# Side chains at the interface of a minibinder and a MarR regulator

The target is a MarR family transcriptional regulator from Bacillota.

Target sequence: MATYTHCINFVLTIAQHEVFLTFSETLSKFGITPGQYGVLACLWESQGGITPKEIASALHVENSTISGVLDRMQKQGLVTRILNPENRRSIHVKATAKGMALKEPLLQEVEQLNQQVLQDLTAQEQVQLFNLLRRIKGVSIDTM

Starting minibinder: SEGRISAREALRRYEEANRRYQEAMLTLEPESIEEVMRELHRELMAAFIELFEAIRAEAEEEAESQ

Predicted starting complex, target first:
Amino acid sequence: MATYTHCINFVLTIAQHEVFLTFSETLSKFGITPGQYGVLACLWESQGGITPKEIASALHVENSTISGVLDRMQKQGLVTRILNPENRRSIHVKATAKGMALKEPLLQEVEQLNQQVLQDLTAQEQVQLFNLLRRIKGVSIDTM
Amino acid sequence: SEGRISAREALRRYEEANRRYQEAMLTLEPESIEEVMRELHRELMAAFIELFEAIRAEAEEEAESQ
């Protein structure tokens, strides 16, 4: 028996990949990827938009990576860049009307996807799973 | 036929495979992302297994020399 199958890194890599593919398949019907969903989710919660750096921090990615993702989403009409009305030296990103219209259907779809990927766990186990994952060293989920 | 790579080289290869996987998650188009991500994941897991075995082999060699 290979001992690496007891390594938490191996187990999490497998789990993350399977969850990602399940989400990607469904979200492709909306013309977006799981990463683009993450960008929209950051923007739906902001009142005046947020900076690309704040988006990158919230998604745990490099600033250079997020710039290309935003360019793509802007071409799709999902996001737009604006000057901060309080500080004209900074650029904020906002969801467009098209990007905002996706909020309710995507939130419903993601809720169903969560239930699908976790369906073999009891409700108590699902709560415990999220709580345990937050306790892993270095994990920060509510950072913005 | 080739000699086993060091844990340090295996780590470099794993880190590169992981970087490619993580970047692709965000940058690929919806139509192509599943097929490419499956291939990148296979490469990542192969690199992980190679790293794990290299670390284990070096630890066993060190223990035997002490």

All structures and binding outcomes here are computed predictions, with no measured affinities behind them.

## Helix 2 and the neighboring loop

Step 1, E34I+H41F, outperforms the starting design in silico. Binder E34 hydrogen bonds to the backbone of target E25 but also puts two negative charges close together, whereas I34 rests on target S24 and E25 without that repulsion. Binder H41 contacts only target H17, while F41 also covers T13 and I14. Either charge relief or extra nonpolar burial could explain the gain. Both replacements enter the template, the best design so far, on which each new step is made.

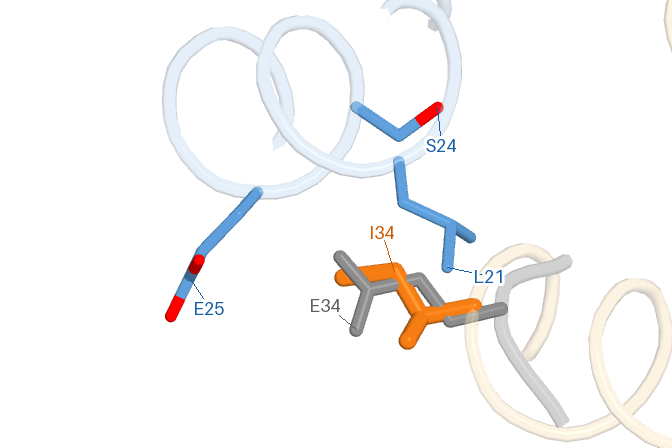
E34I beside target L21, S24 and E25, with the old side chain gray, the new one orange and target residues blue. Only one of the repeated predictions is pictured each time, with dashes for its possible hydrogen bonds; the text goes by what most predictions agree on, which may be fewer bonds.

In step 2, E23L ties with the template by the score. On binder helix 1, E23 has no stable partner and L23 reaches target T65. That extra contact apparently adds little, and it is not kept.

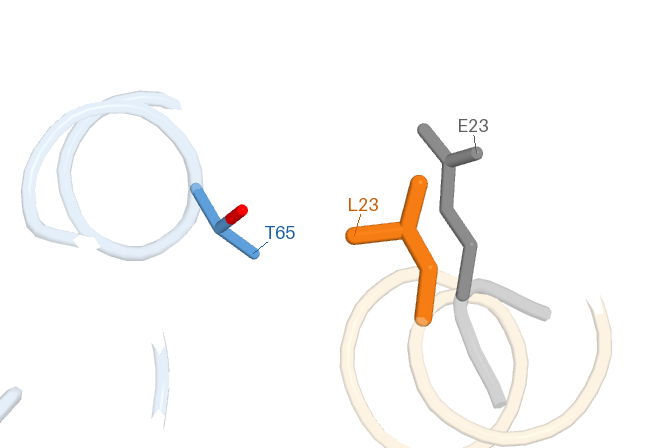
E23L near target T65.

Step 3, E29D+I34L, also performs about the same in silico, so the template stands. In the binder loop, the shorter aspartate preserves the salt bridge to target R72. Binder L34 keeps target S24 and E25 and adds L21. Both replacements conserve their chemistry, which probably explains the tolerance.

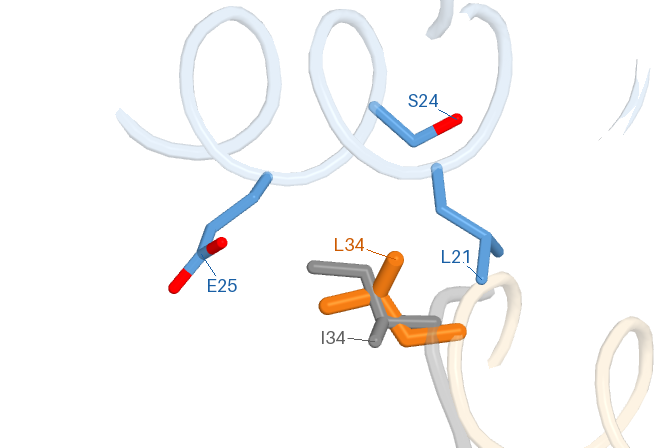
I34L with target L21, S24 and E25.

Step 4, I33N+I34V, is expected to be a weaker binder and is dropped. Binder I33 lies against target F20 and T33; asparagine keeps F20 but trades T33 for a hydrogen bond to S24. The smaller V34 leaves target S24 and E25 and merely grazes L21. One polar bond may be poor compensation for the lost packing.

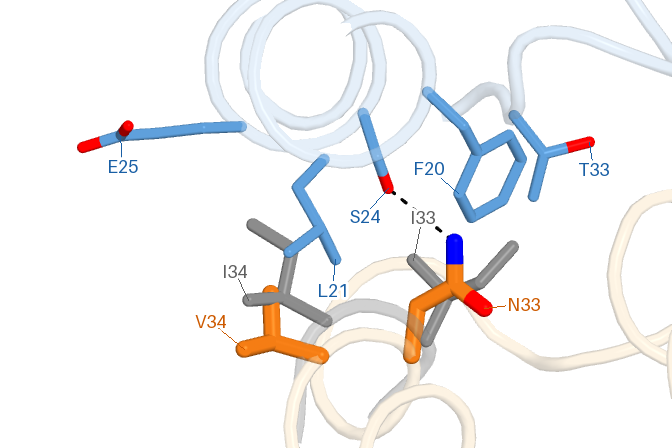
I33N+I34V among target F20, L21, S24, E25 and T33.

## Helix 1 and the two ends of helix 2

With Q22H+L26V, step 5 is expected to bind about as well as the template, which stays. Binder H22 forms a hydrogen bond to target Q16, which Q22 only brushes. Binder V26 holds target V61 but loses leucine's contact with T65. The effects may cancel, or both may be small.

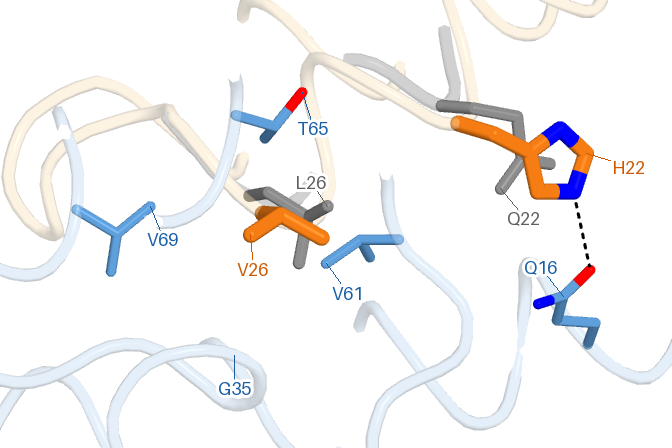
L26V+Q22H with target Q16, V61 and T65.

Step 6, E53I+R56I, makes no real difference by the score and is not adopted. These positions, late in binder helix 2, make no lasting target contact before or after, so the added hydrophobic surface has nothing to pack against.

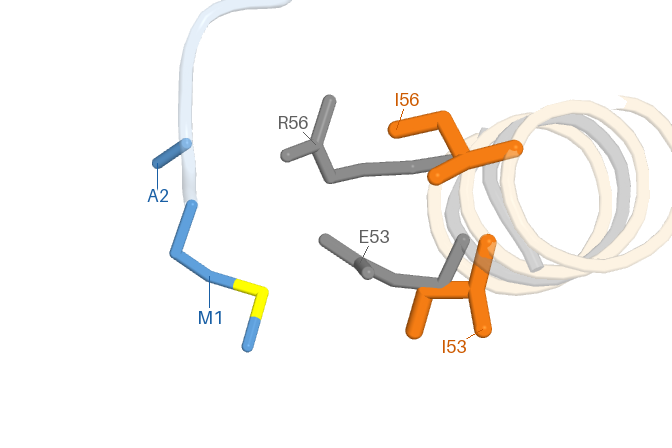
R56I+E53I with target M1 and A2.

I33W+I34Q, step 7, underperforms in silico and is discarded. Binder W33 still meets target F20 but contacts S24 instead of T33, and polar Q34 only skims target S24 and E25, where isoleucine packs. As in step 4, both isoleucines change together, so neither replacement can be blamed alone.

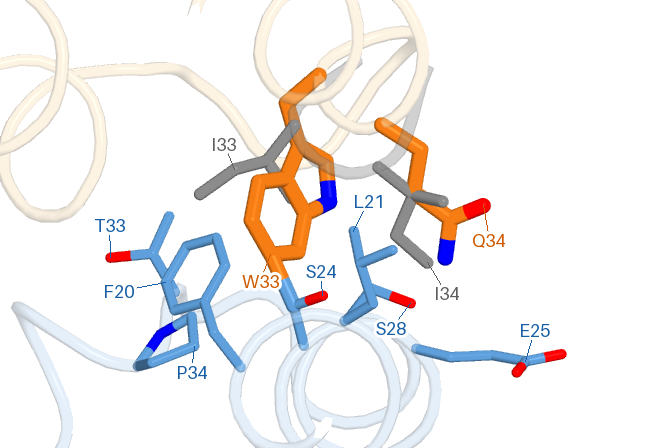
I33W+I34Q near target F20, S24, E25 and T33.

Step 8, I33A+F48A, is far inferior by the score. Binder A33 loses target F20 and T33, while A48 retains target F10 but gives up Y4 and C7. Methyl groups presumably leave gaps at both ends of the contact strip on helix 2, which small gains elsewhere do not offset. The template is unchanged.

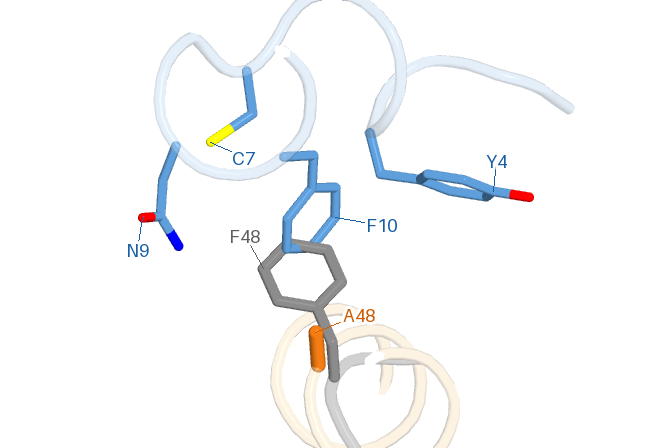
F48A with target Y4, C7, N9 and F10.

Step 9, Y14W on helix 1, is expected to be a stronger binder and becomes the template. Tyrosine's hydrogen bond to target N9 disappears, and tryptophan hardly touches that residue, so direct contact does not explain the gain. The larger ring may instead adjust nearby packing: binder F48 shifts from target Y4 and C7 toward N9 and T13, and binder F52 exchanges target T3 for C7.

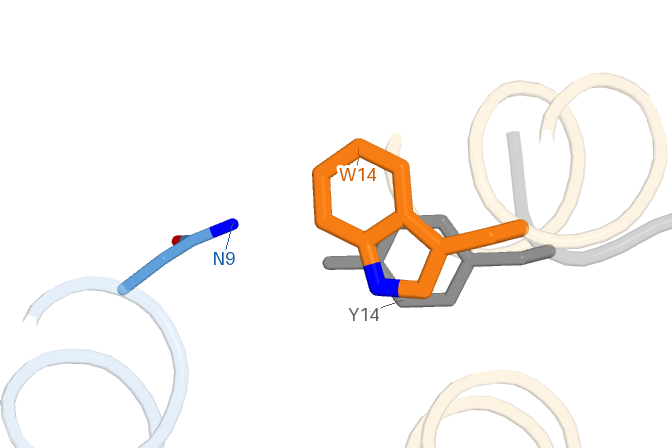
Y14W beside target N9.

## The loop and the aromatic contacts

In step 10, Y21L+E29G underperforms by a wide margin in silico and is set aside. Binder Y21 both packs against and hydrogen bonds to target H17, and leucine does neither. Glycine removes binder E29's salt bridge to target R72 and may also loosen the loop. The pair cannot show which loss matters more.

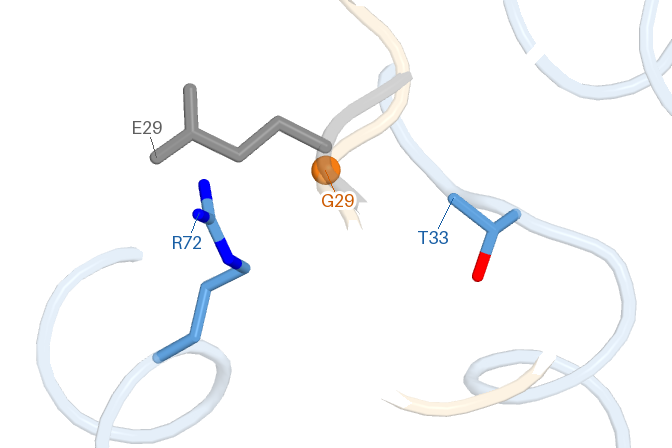
E29G with target T33 and R72.

Step 11, F48M+I49G, is inferior by the score, leaving the template in place. Binder M48 keeps target F10 and T13 but loses N9, and G49 gives up isoleucine's contact with target Y4. Besides thinning the packing, glycine may destabilize the helix.

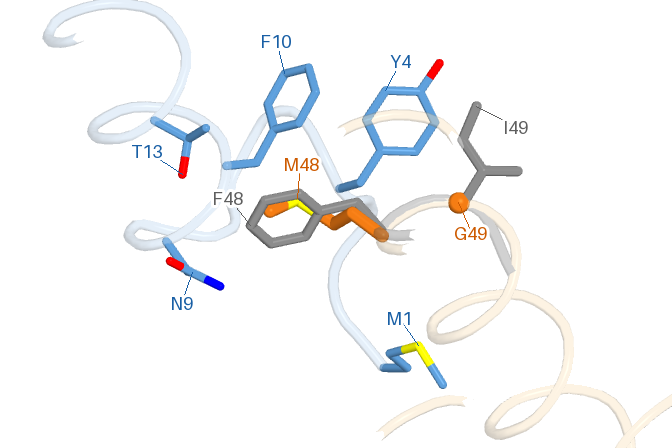
F48M+I49G near target Y4, N9, F10 and T13.

A weaker binder is expected from step 12, I34Y+I49L, which is not retained. Binder L49 still meets target Y4, but Y34 lies on target L21 instead of S24 and E25. The ring may fit less well than an aliphatic side chain, although an effect of L49 cannot be excluded.

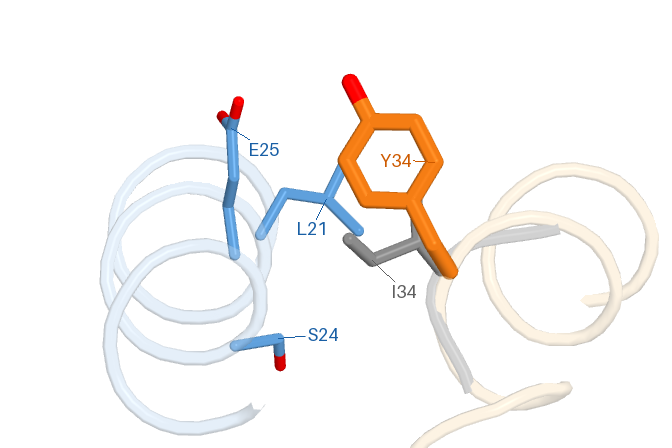
I34Y with target L21, S24 and E25.

Step 13, E29Q+F41Q, is far inferior by the score and is also dropped. Neutral Q29 loses the binder's salt bridge to target R72, making only glancing contacts. Binder Q41 keeps target H17 but lets go of T13 and I14. This fits the idea from step 1 that the patch suits a nonpolar ring, though the lost charge could contribute.

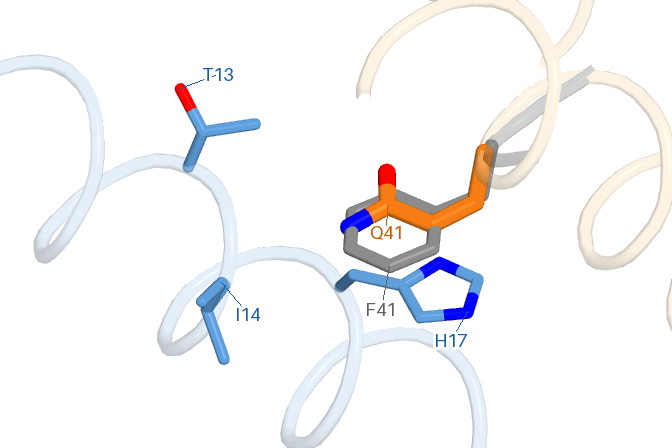
F41Q against target T13, I14 and H17.

I33L+F52W, step 14, underperforms heavily in silico, and the template holds. Binder L33 keeps target F20 and T33, while W52 keeps target Y4 and C7 but swaps F10 for T3. Such modest contact changes do not account for so large a drop; a poorer shape match at either site is possible.

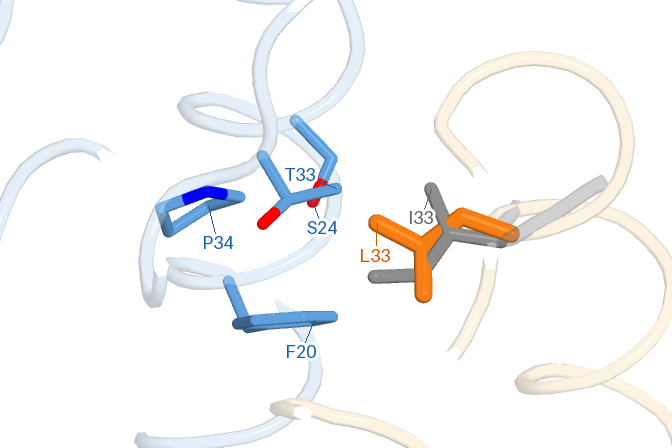
I33L with target F20 and T33.

Step 15, L26M+E29D, is superior by the score, and both replacements join the template. Binder M26 keeps target V61 and T65 and adds G35, plausibly thanks to its longer, flexible chain. Binder D29 now only brushes target T33 and R72, so the salt bridge is dispensable here. Since E29D was part of a tie in step 3, methionine is the likelier contributor, but it is not tested alone.

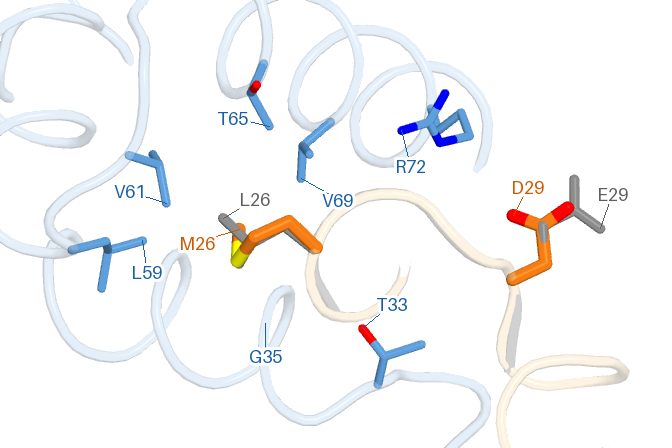
L26M+E29D near target T33, G35, V61, T65 and R72.

## The contact strip on helix 2 and the rim

Step 16, M37A+F48L, is expected to be a much weaker binder and is not carried forward. Binder A37 still touches target F20, with far less side chain to offer than methionine. Binder L48 keeps target N9 and F10 but loses T13, and binder F52 slips off target F10. Reduced bulk at both sites is a plausible cause.

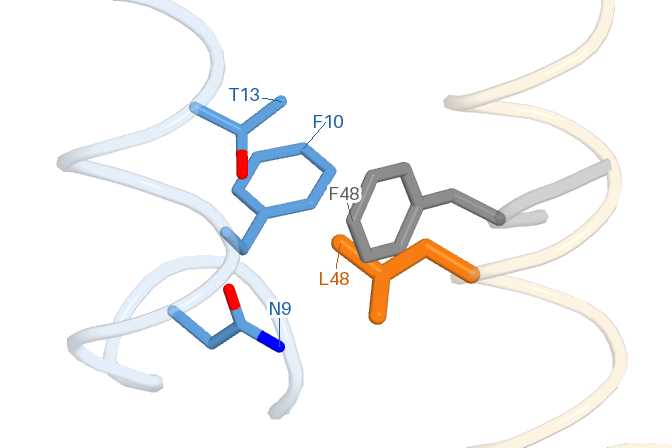
F48L with target N9, F10 and T13.

For step 17, E23L+E62A, the result is level in silico and the template stays. Binder L23 again reaches target T65 without evident benefit, and position 62, near the binder's C terminus, has no steady partner either way.

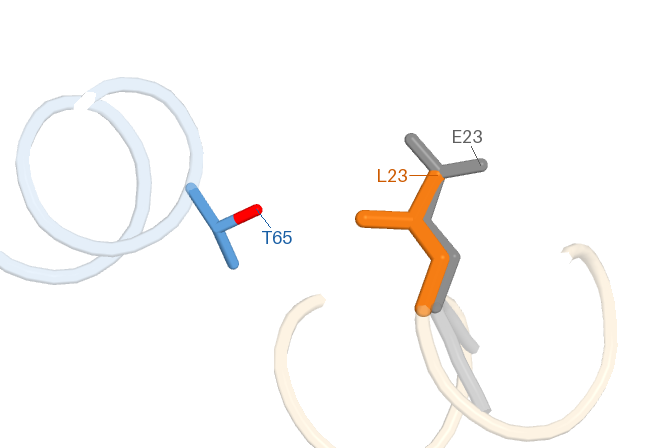
E23L beside target T65.

R56E, step 18, is comparable by the score and is left out. Binder E56 gains a contact with target M1 that arginine lacks, but even a charge reversal seems to matter little at this edge.

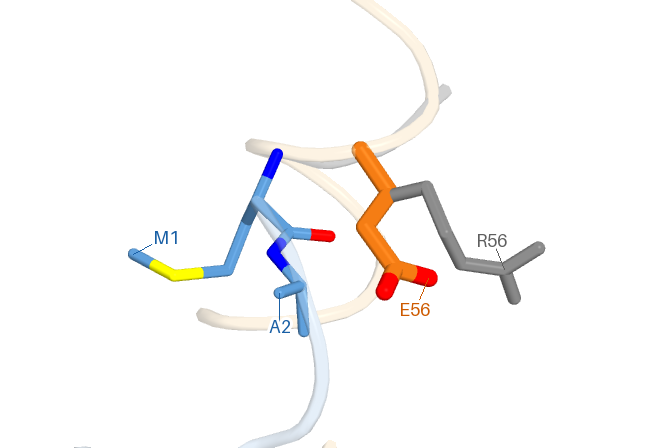
R56E near target M1 and A2.

Step 19, M25L+L28E, is expected to bind much like the template and is not adopted. Binder L25 loses target Q16 but preserves the contact with F20, which may be the more useful one. Loop position 28 only grazes target T33, whether leucine or glutamate.

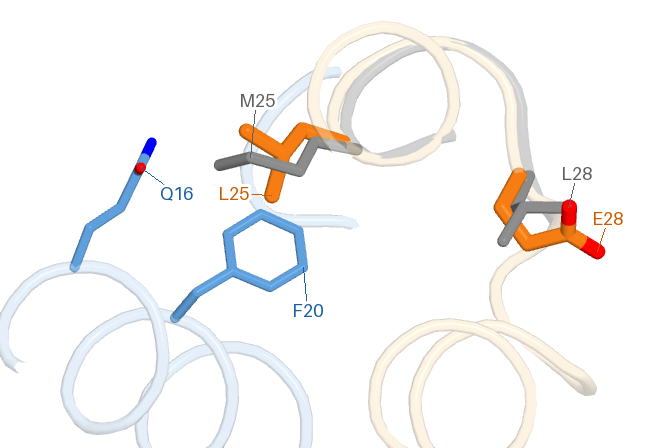
M25L+L28E with target Q16 and F20.

## The whole interface

The best design overall comes from step 15 and carries Y14W+L26M+E29D+E34I+H41F. It far outperforms the starting design in silico, and its interface is predicted with confidence.

Final sequence: SEGRISAREALRRWEEANRRYQEAMMTLDPESIIEVMRELFRELMAAFIELFEAIRAEAEEEAESQ

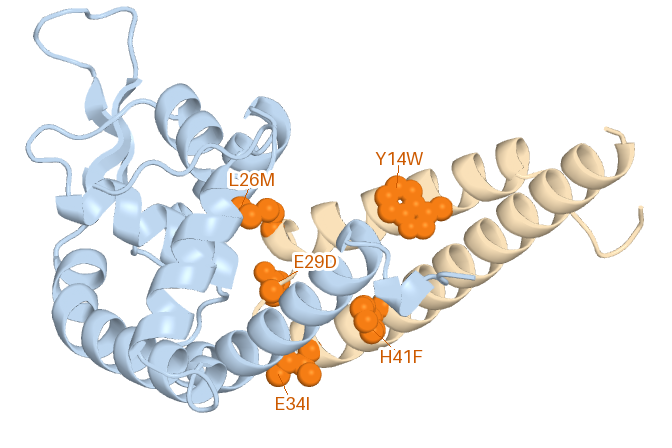
The final complex, with the target pale blue, the binder pale orange and side chains that differ from the start as orange spheres.

The predictions favor a largely nonpolar strip along binder helix 2: I33 and M37 on target F20, isoleucine or leucine at 34 beside target S24 and E25, and F41 over target T13, I14 and H17. Further along, binder M45, F48, I49 and F52 cover the patch around target Y4 and F10. Most evidence comes from paired replacements, so individual preferences remain tentative.

On helix 1, the models favor W14, the only replacement to win alone, together with Y21 against target H17 and M26 against target G35, V61 and T65. An acidic residue at loop position 29 is the safer choice, although it need not form a salt bridge. Binder positions 23, 28, 53, 56 and 62 appear tolerant.

The predictions argue against shrinking the core side chains, making positions 33, 34 or 41 polar, or assuming that a larger ring helps at 33, 34 or 52. Designs with an added hydrogen bond or rim contact show no computed gain, so well-fitted nonpolar packing looks like the better investment on this target.